# Redesigning an antibody against a Fodinibius DUF1508 domain-containing protein

Target sequence: MSKANKSLEEYYKIGNYRGFYKIREHTYKLSAKTHLTFSNGEKELFASGQFKEEALQKMFVKIDSYLSEQESSKSDSKSIQNSK

Starting antibody Fv, numbered sequentially along each chain: VH: QVQLQQSDAELVKPGASVKISCKASGYTSNIDVFHWVKQKPEQGLEWIGYIFERVPYRKYNEKFKGKATLTADKSSSTAYMQLNSLTSEDSAVYFCKMEGTNYWGQGTTLTVSS VL: DIVMTQSQKFMSTSLGNRVSVTCKASQNVDELLAWFQQKPGQSPKTLIYSASNRASGVPDRFTGSGSGTDFTLTINNVQSEDLAEYFCQQVYKVPDTFGGGTKLEIK

Here is the predicted structure of the unmutated complex.
């Protein structure tokens, strides 16, 4: 089972992905195209896919990238604060 | 069928605060996001923000940060918007709308008068 | 922010005619565009969501079309009760911005 399928299974079980909750889902019936908005209370991320599971997988990648950037920024900021 | 019932019209003095309510009744499974919209007379609609009631996440249009405060009471299915430091520019009709539905509240008219 | 432009502020027509209300987005919003009708003294009513899907209870004479940046609301066989203002709104990216509105008059 791929890493993407494992993340989908966990999302459906828990109801969020790493603190991000789905606040909007739009699906155009004729195309099955899906647009998602997720939020963690500070940041809104959006992703689109040709179908719901593709959109979810793209969203998880965006969430992972965002959180990675936040962890790097926290480390840098902590170093700067300590040097004050 | 979902119904959104907003609180009654308000007439207030400049500098005061008001709290407008929006109660959802009827069907509401899995609908946790309330949006707020401002309409000045003879003008367009401005999006104020949303509140995600279940995990109280909020987002404000930058224009309304510090002006509006969004809260919710999960037990009563009611969303609230407080408007602070009122001026005549805040005189408008305010609507709530539930995400994922076609239902709008009936609107709450706010008049700020010296 | 995504700017929504309705270039026609006022339109005038006669009963039975066909009118088209246009809406342009400053950047791609895919199909995530809604149309609302607001009659004098009333709250907005959703006519169209996802660019082309009629909301429940909306007559077949209302149709929506377009994707990306250019959208059209078409009203066929205009009736007297269609006297209203019509707004578009993108729901692609927060903040969910509205067009300026188009007022339809019936001669």
């Amino acid at each position: 089972m791929s890493k993407a399928n494992k993340s989908l299974e966990e999302y459906y079980k828990i109801g969020n992905y790493r603190g991000f909750y789905k606040i909007r889902e739009h699906t155009y019936k004729l195309s099955a195209k899906t647009h998602l908005t997720f939020s963690n209370g500070e940041k809104e991320l959006f992703a689109s896919g040709q179908f719901k599971e593709e959109a979810l997988q793209k969203m998880f990648v965006k969430i992972d990238s965002y959180l990675s950037e936040q962890e790097s920024s926290k480390s840098d900021s902590k170093s700067i604060q300590n040097s004050k | 069928q979902v119904q959104l019932q907003q609180s009654d019209a308000e007439l207030v003095k400049p500098g005061a605060s008001v709290k407008i309510s929006c109660k959802a009744s009827g069907y509401t499974s899995n609908i946790d996001v309330f949006h707020w919209v401002k309409q000045k007379p003879e003008q367009g609609l401005e999006w104020i923000g949303y509140i995600f009631e279940r995990v109280p996440y909020r987002k404000y249009n930058e224009k309304f940060k510090g002006k509006a405060t969004l809260t919710a009471d999960k037990s009563s299915s009611t969303a609230y918007m407080q408007l602070n430091s009122l001026t005549s520019e805040d005189s408008a009709v305010y609507f709530c709308k539930m995400e994922g539905t076609n239902y709008w509240g009936q609107g709450t008219t706010l008049t700020v008068s010296s | 922010d995504i700017v929504m432009t309705q270039s026609q502020k006022f339109m005038s027509t006669s009963l039975g005619n066909r009118v088209s209300v246009t809406c342009k987005a400053s950047q791609n919003v895919d199909e995530l565009l809604a149309w609302f009708q607001q009659k004098p003294g009333q709250s907005p009513k959703t006519l169209i969501y996802s660019a082309s899907n009629r909301a429940s209870g909306v007559p077949d004479r209302f149709t929506g079309s377009g994707s990306g940046t250019d959208f059209t609301l078409t009203i066929n066989n205009v009736q007297s009760e269609d006297l209203a203002e019509y707004f578009c709104q993108q729901v692609y990216k927060v903040p969910d911005t509205f067009g300026g509105g188009t007022k339809l008059e019936i001669k």

All structures and binding effects described here were computed, and none was measured in a laboratory.

## Round 1: Light-chain position 94

Light-chain Val94 to Phe, in CDR-L3, was predicted to improve binding. The valine had only grazed the target's Arg24, whereas phenylalanine packed against both Arg24 and Glu44. Although these target residues end in charged groups, their carbon stems offer a surface for packing, which the larger ring was probably better able to reach. This design became the template, the running best on which further mutations were made.

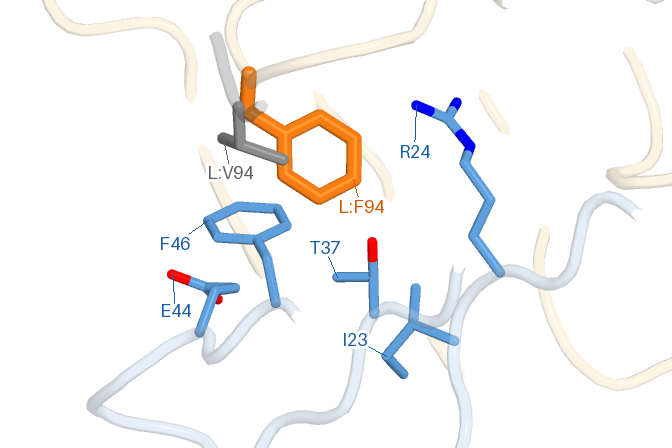
Light-chain Val94 to Phe near target Arg24 and Glu44, with the old side chain gray, the new one orange and target residues blue. Each close-up shows one of several predicted models, with close polar atoms joined by dashes; the text counts only contacts that most of the models share.

## Round 2: Heavy-chain 50 and light-chain 53

Heavy-chain Tyr50 to Trp in CDR-H2, combined with light-chain Asn53 to Leu in CDR-L2, left predicted binding essentially unchanged. Tryptophan kept the packing on target Ile23 and exchanged a hydrogen bond to Glu44 for packing on Ser39 and Glu44. Leucine rested against target Lys29, as asparagine had. Nearby, light-chain Asp30 shifted from the target's His35 to its Tyr28. The added nonpolar surface brought no clear benefit, and the template stayed.

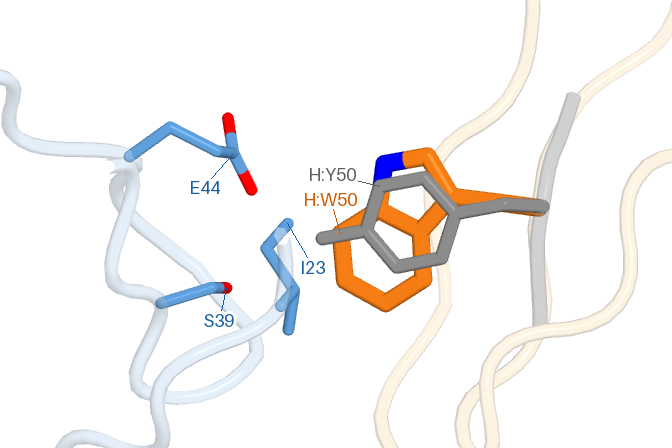
Heavy-chain Tyr50 to Trp beside target Ile23, Ser39 and Glu44.

## Round 3: Light-chain position 96

With light-chain Asp96 to Asn, in CDR-L3, predicted affinity was far lower. Aspartate had formed a salt bridge with Arg24, on a strand of the target, while asparagine made only a hydrogen bond. Light-chain Phe94 also lost its packing on that arginine, and new heavy-chain contacts with it did not compensate. Because the two side chains are nearly the same size, the missing negative charge was the likely cause. The mutation was dropped.

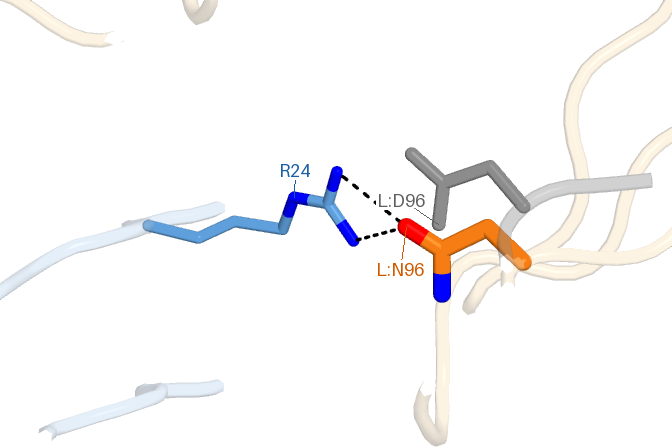
Light-chain Asp96 to Asn beside target Arg24.

## Round 4: Light-chain position 96

Light-chain Asp96 to Glu came out behind in the prediction, though less severely than asparagine. The salt bridge to target Arg24 survived, but light-chain Val91 lost its packing on target His26, and heavy-chain Arg54 left target Tyr21. Glutamate is one carbon longer and may have needed the partners to shift to accommodate it. Both charge and length seemed to matter, and Asp96 remained.

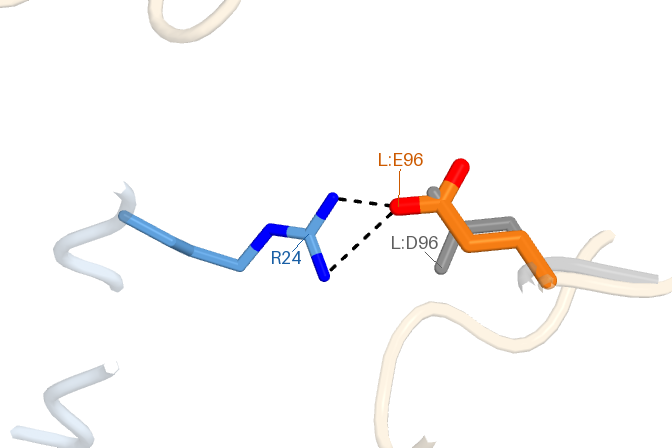
Light-chain Asp96 to Glu next to target Arg24.

## Round 5: Light-chain positions 32 and 96

Light-chain Leu32 to Gln in CDR-L1, together with light-chain Asp96 to Trp, was predicted to be very harmful. Leucine had packed on the target's His26 and His35, and aspartate had paired with its Arg24. The mutant could not be placed on the target reliably, so its contacts were unknown. Given the previous two rounds, a bulky, uncharged residue at 96 was the stronger suspect, although the effects were not separated. Both mutations were discarded.

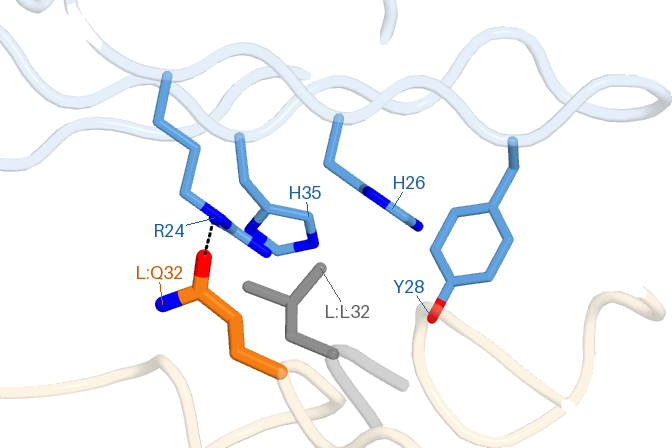
Light-chain Leu32 to Gln with target Arg24, His26, Tyr28 and His35.

## Round 6: Heavy-chain 57 and light-chain 53

Heavy-chain Tyr57 to Phe, in CDR-H2, and light-chain Asn53 to Tyr were together predicted to be harmless. Without the hydroxyl, position 57 lost its hydrogen bonds to the target backbone at Gly19 and Asn40, but it still packed on Tyr21 and the Ser39 to Gly41 stretch and added Ile23. Tyr53 packed on target Tyr28 and Lys29 and hydrogen-bonded to the Leu30 backbone. Gains may have offset losses, and the template did not change.

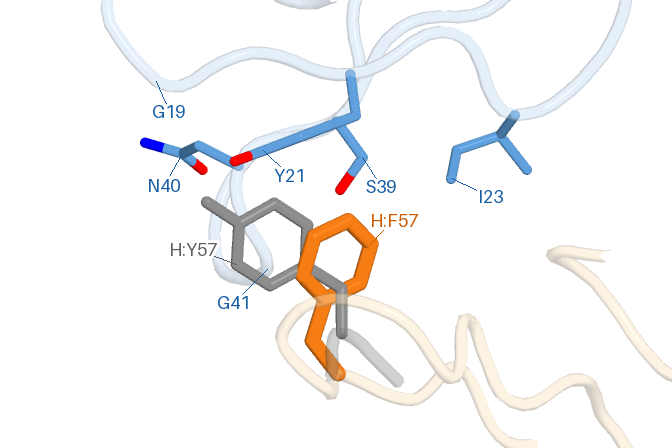
Heavy-chain Tyr57 to Phe among target Gly19, Tyr21, Ile23, Ser39, Asn40 and Gly41.

## Round 7: Heavy-chain 55 and light-chain 31

Heavy-chain Val55 to Trp in CDR-H2, paired with light-chain Glu31 to Ser in CDR-L1, was predicted to impair binding. Tryptophan packed on target Tyr21, as valine had, while neighboring heavy-chain Arg54 lost that contact. Serine preserved glutamate's packing and hydrogen bonding with target Tyr28 and added a bond through its own backbone. The large ring might have crowded its loop, but the contacts did not clearly explain the decline. Neither mutation was kept.

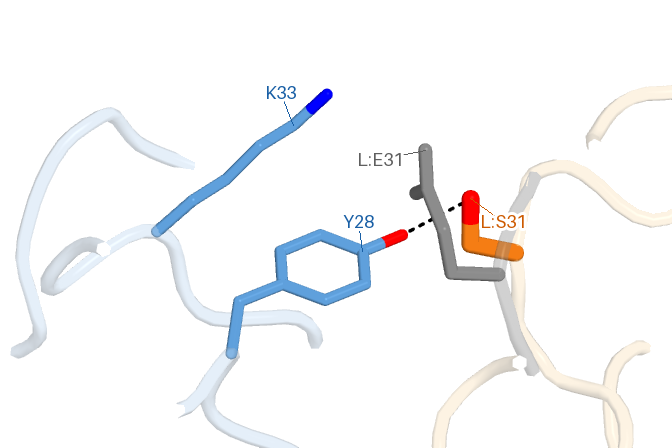
Light-chain Glu31 to Ser near target Tyr28 and Lys33.

## Round 8: Heavy-chain 99 and light-chain 94

Predicted binding was reduced by heavy-chain Glu99 to Gln, in CDR-H3, with light-chain Phe94 to Trp. Glutamine still packed on target Arg24 and hydrogen-bonded to the Ile23 backbone, but glutamate's salt bridge to Arg24 was gone. Tryptophan retained phenylalanine's contacts, reached target Phe46 and hydrogen-bonded to Glu44, which lost its salt bridge with heavy-chain Lys59. The broken charge pairs plausibly outweighed the new contacts, and the pair was set aside.

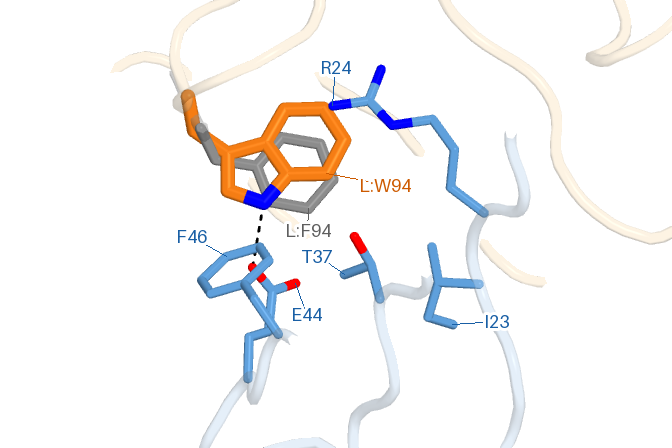
Light-chain Phe94 to Trp with target Ile23, Arg24, Thr37, Glu44 and Phe46.

## Round 9: Heavy-chain 57 and light-chain 53

The combination of heavy-chain Tyr57 to Ile and light-chain Asn53 to Asp came out ahead in the prediction. Isoleucine gave up tyrosine's hydrogen bonds yet still covered target Tyr21, Ser39, Asn40 and Gly41, suggesting that packing here did not require a ring. Aspartate kept the contact with Lys29, in a target loop, and added a hydrogen bond to its backbone. A negative charge may also have suited the lysine, though no salt bridge appeared. Neither mutation could be credited alone, and both entered the template.

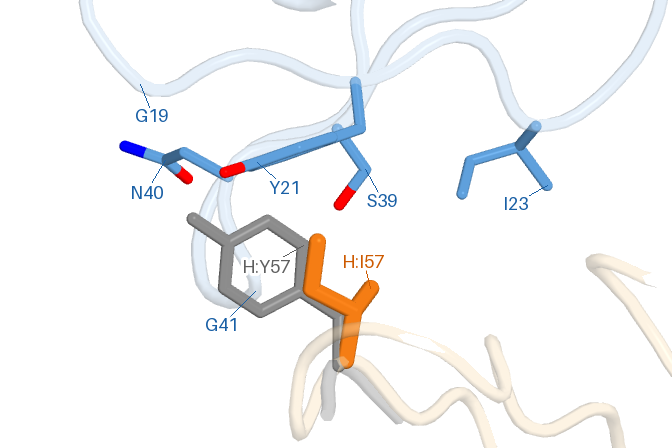
Heavy-chain Tyr57 to Ile near target Tyr21, Ser39, Asn40 and Gly41.

## Round 10: Heavy-chain 52 and light-chain 54

Heavy-chain Phe52 to Val in CDR-H2, with light-chain Arg54 to Asn in CDR-L2, made little difference to predicted affinity. Phenylalanine had packed on target Tyr21 and Ile23, whereas the smaller valine only brushed Ile23. Light-chain position 54 stayed at the fringe of target Lys29. Heavy-chain Arg54 returned to Tyr21, perhaps making up for some lost packing, while light-chain Val91 lost its backbone hydrogen bond to target Arg24. The template was retained.

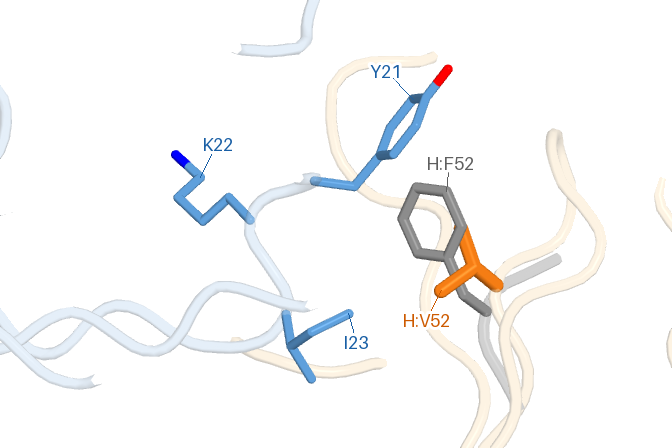
Heavy-chain Phe52 to Val beside target Tyr21, Lys22 and Ile23.

## Round 11: Heavy-chain 57 and light-chain 94

Heavy-chain Ile57 to Gln and light-chain Phe94 to His were jointly predicted to be harmful. Glutamine gained a hydrogen bond to the backbone of target Ser39 but lost isoleucine's packing on Tyr21. Histidine still touched target Glu44 but no longer packed on Arg24. Both mutations put a polar side chain in place of a nonpolar one, and the lost packing at either site could have been responsible. They were not carried forward.

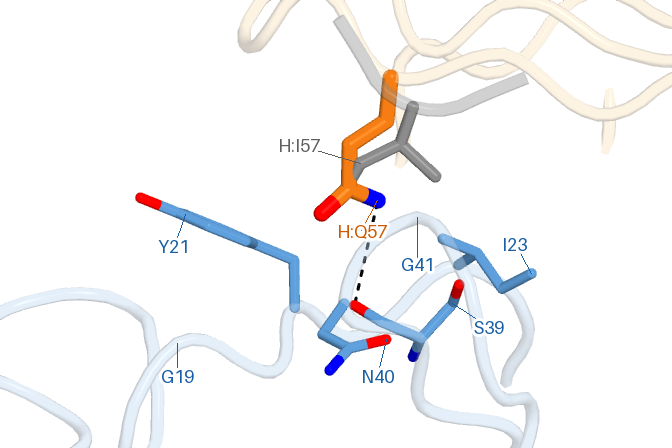
Heavy-chain Ile57 to Gln near target Tyr21, Ser39, Asn40 and Gly41.

## Round 12: Heavy-chain 50 and light-chain 92

Predicted binding was about the same after heavy-chain Tyr50 to Phe and light-chain Tyr92 to Val, the latter in CDR-L3. Phenylalanine stayed on target Ile23 but could not hydrogen-bond to Glu44. Tyr92 had scarcely reached target Phe46, and valine made no consistent contact, so there was probably little to lose there. Elsewhere, light-chain Glu31 moved from packing on target Tyr28 to a salt bridge with Lys33. The template stood.

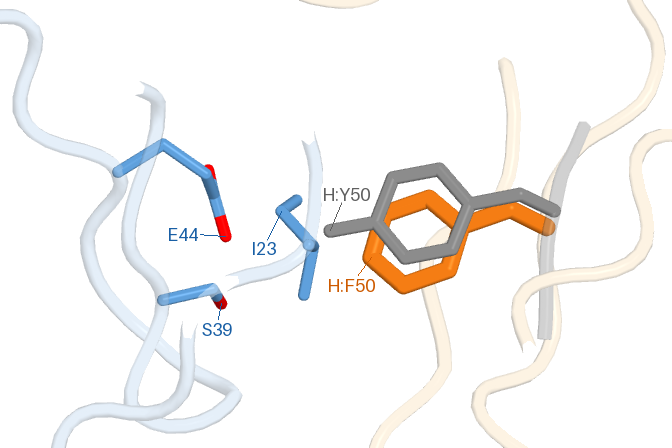
Heavy-chain Tyr50 to Phe with target Ile23, Ser39 and Glu44.

## Round 13: Heavy-chain position 50

On its own, heavy-chain Tyr50 to Phe was predicted to be harmless. The ring again packed on target Ile23 without the hydrogen bond to Glu44, and light-chain Glu31 again paired with target Lys33. This suggested that the hydroxyl was dispensable and that Val92 had contributed little in the previous round. With no gain, Tyr50 stayed.

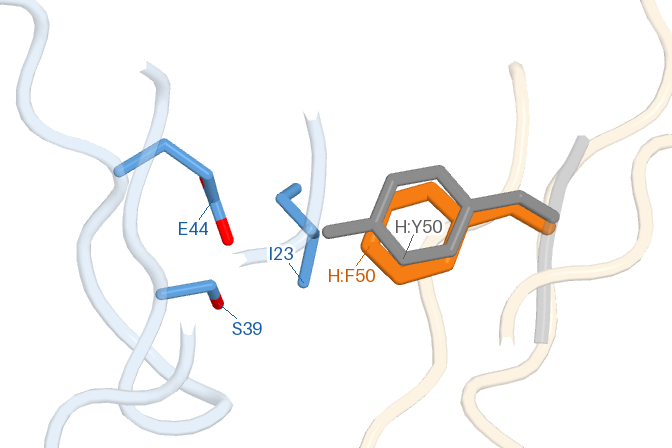
The single mutation heavy-chain Tyr50 to Phe beside target Ile23, Ser39 and Glu44.

## Round 14: Heavy-chain 52 and light-chain 32

Heavy-chain Phe52 to Leu with light-chain Leu32 to Gln left predicted affinity roughly level. Leucine reproduced phenylalanine's nonpolar packing on target Tyr21 and Ile23. Glutamine kept the contact with target His35 but lost His26. Its being tolerated here strengthened the inference that Trp96 had caused the large decline in round 5. Neither mutation was adopted.

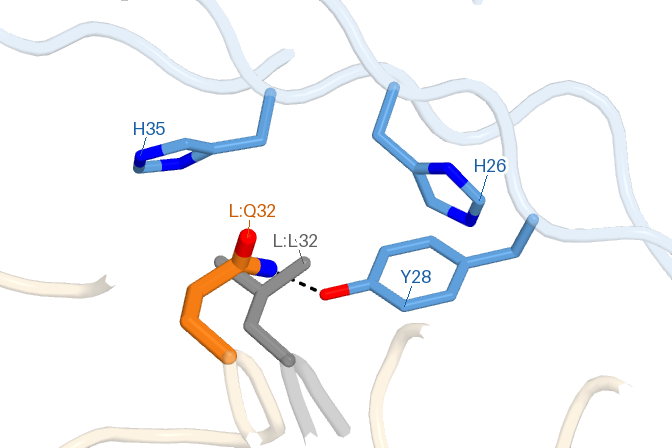
Light-chain Leu32 to Gln near target His26, Tyr28 and His35.

## Round 15: Light-chain positions 31 and 93

Light-chain Glu31 to Arg and light-chain Lys93 to Arg, in CDR-L1 and CDR-L3 respectively, were together predicted to be helpful. Arg31 still packed on target Tyr28, now hydrogen-bonding to it through the binder's backbone. Lys93 had made no lasting contact in the template, whereas Arg93 packed on target Phe46. Arginine's flat, charged end often lies well against aromatic rings, which may have helped at either site. Light-chain Asp30 also gained a hydrogen bond to target Tyr28 and a salt bridge to Lys33. Both mutations joined the template, their separate shares unknown.

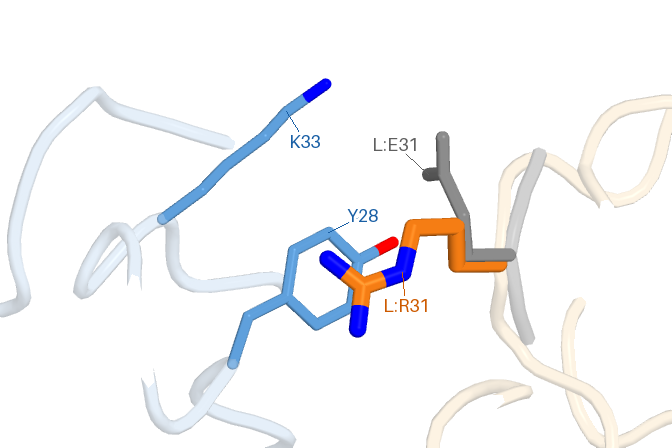
Light-chain Glu31 to Arg beside target Tyr28 and Lys33.

## Round 16: Heavy-chain position 31

Heavy-chain Ile31 to Tyr, in CDR-H1, left predicted binding about where it was. Neither side chain touched the target consistently, so the added ring apparently had nothing to engage. The template was unchanged.

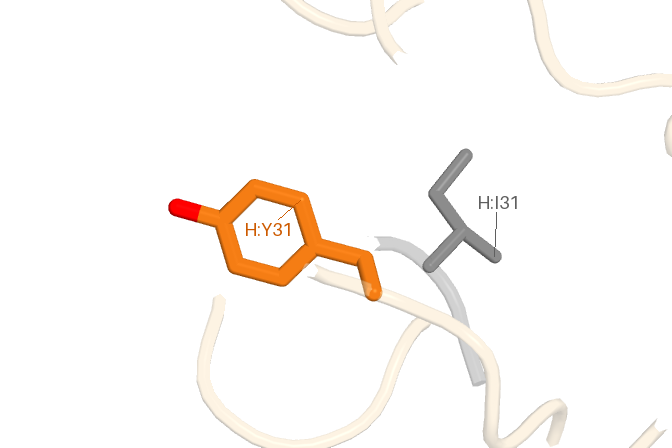
Heavy-chain Ile31 to Tyr, with no target residue close enough to be drawn.

## The final design and what the predictions favor

The best design came from round 15 and carried heavy-chain Tyr57 to Ile and light-chain Glu31 to Arg, Asn53 to Asp, Lys93 to Arg and Val94 to Phe. Its interface was modelled confidently, and its predicted binding was far better than that of the starting antibody.

Final sequence: VH: QVQLQQSDAELVKPGASVKISCKASGYTSNIDVFHWVKQKPEQGLEWIGYIFERVPIRKYNEKFKGKATLTADKSSSTAYMQLNSLTSEDSAVYFCKMEGTNYWGQGTTLTVSS VL: DIVMTQSQKFMSTSLGNRVSVTCKASQNVDRLLAWFQQKPGQSPKTLIYSASDRASGVPDRFTGSGSGTDFTLTINNVQSEDLAEYFCQQVYRFPDTFGGGTKLEIK

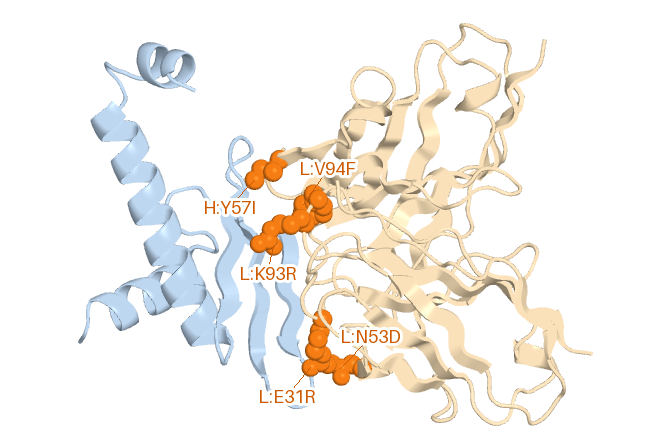
The final complex, with the target pale blue, the antibody pale orange and side chains that differ from the start as orange spheres.

Above all, the predictions favored negative charge around target Arg24, supplied by light-chain Asp96 and heavy-chain Glu99. Light-chain Phe94 packed on the same arginine and on target Glu44, which paired with heavy-chain Lys59.

The target's Tyr21, Ile23 and Ser39 to Gly41 stretch suited nonpolar packing from heavy-chain positions 33, 50, 52, 55 and 57, with some freedom in size. Across the interface, the favored light chain placed Arg31 on target Tyr28, Arg93 on Phe46, Asp30 by Lys33 and Asp53 by Lys29, although these mutations and contacts were gained in combination.

The clearest things to avoid were neutralizing or lengthening light-chain Asp96. Pairs of mutations that broke the salt bridges to target Arg24 and Glu44, made heavy-chain 57 and light-chain 94 polar, or combined heavy-chain Trp55 with light-chain Ser31 also came out behind in the prediction, even when they added hydrogen bonds.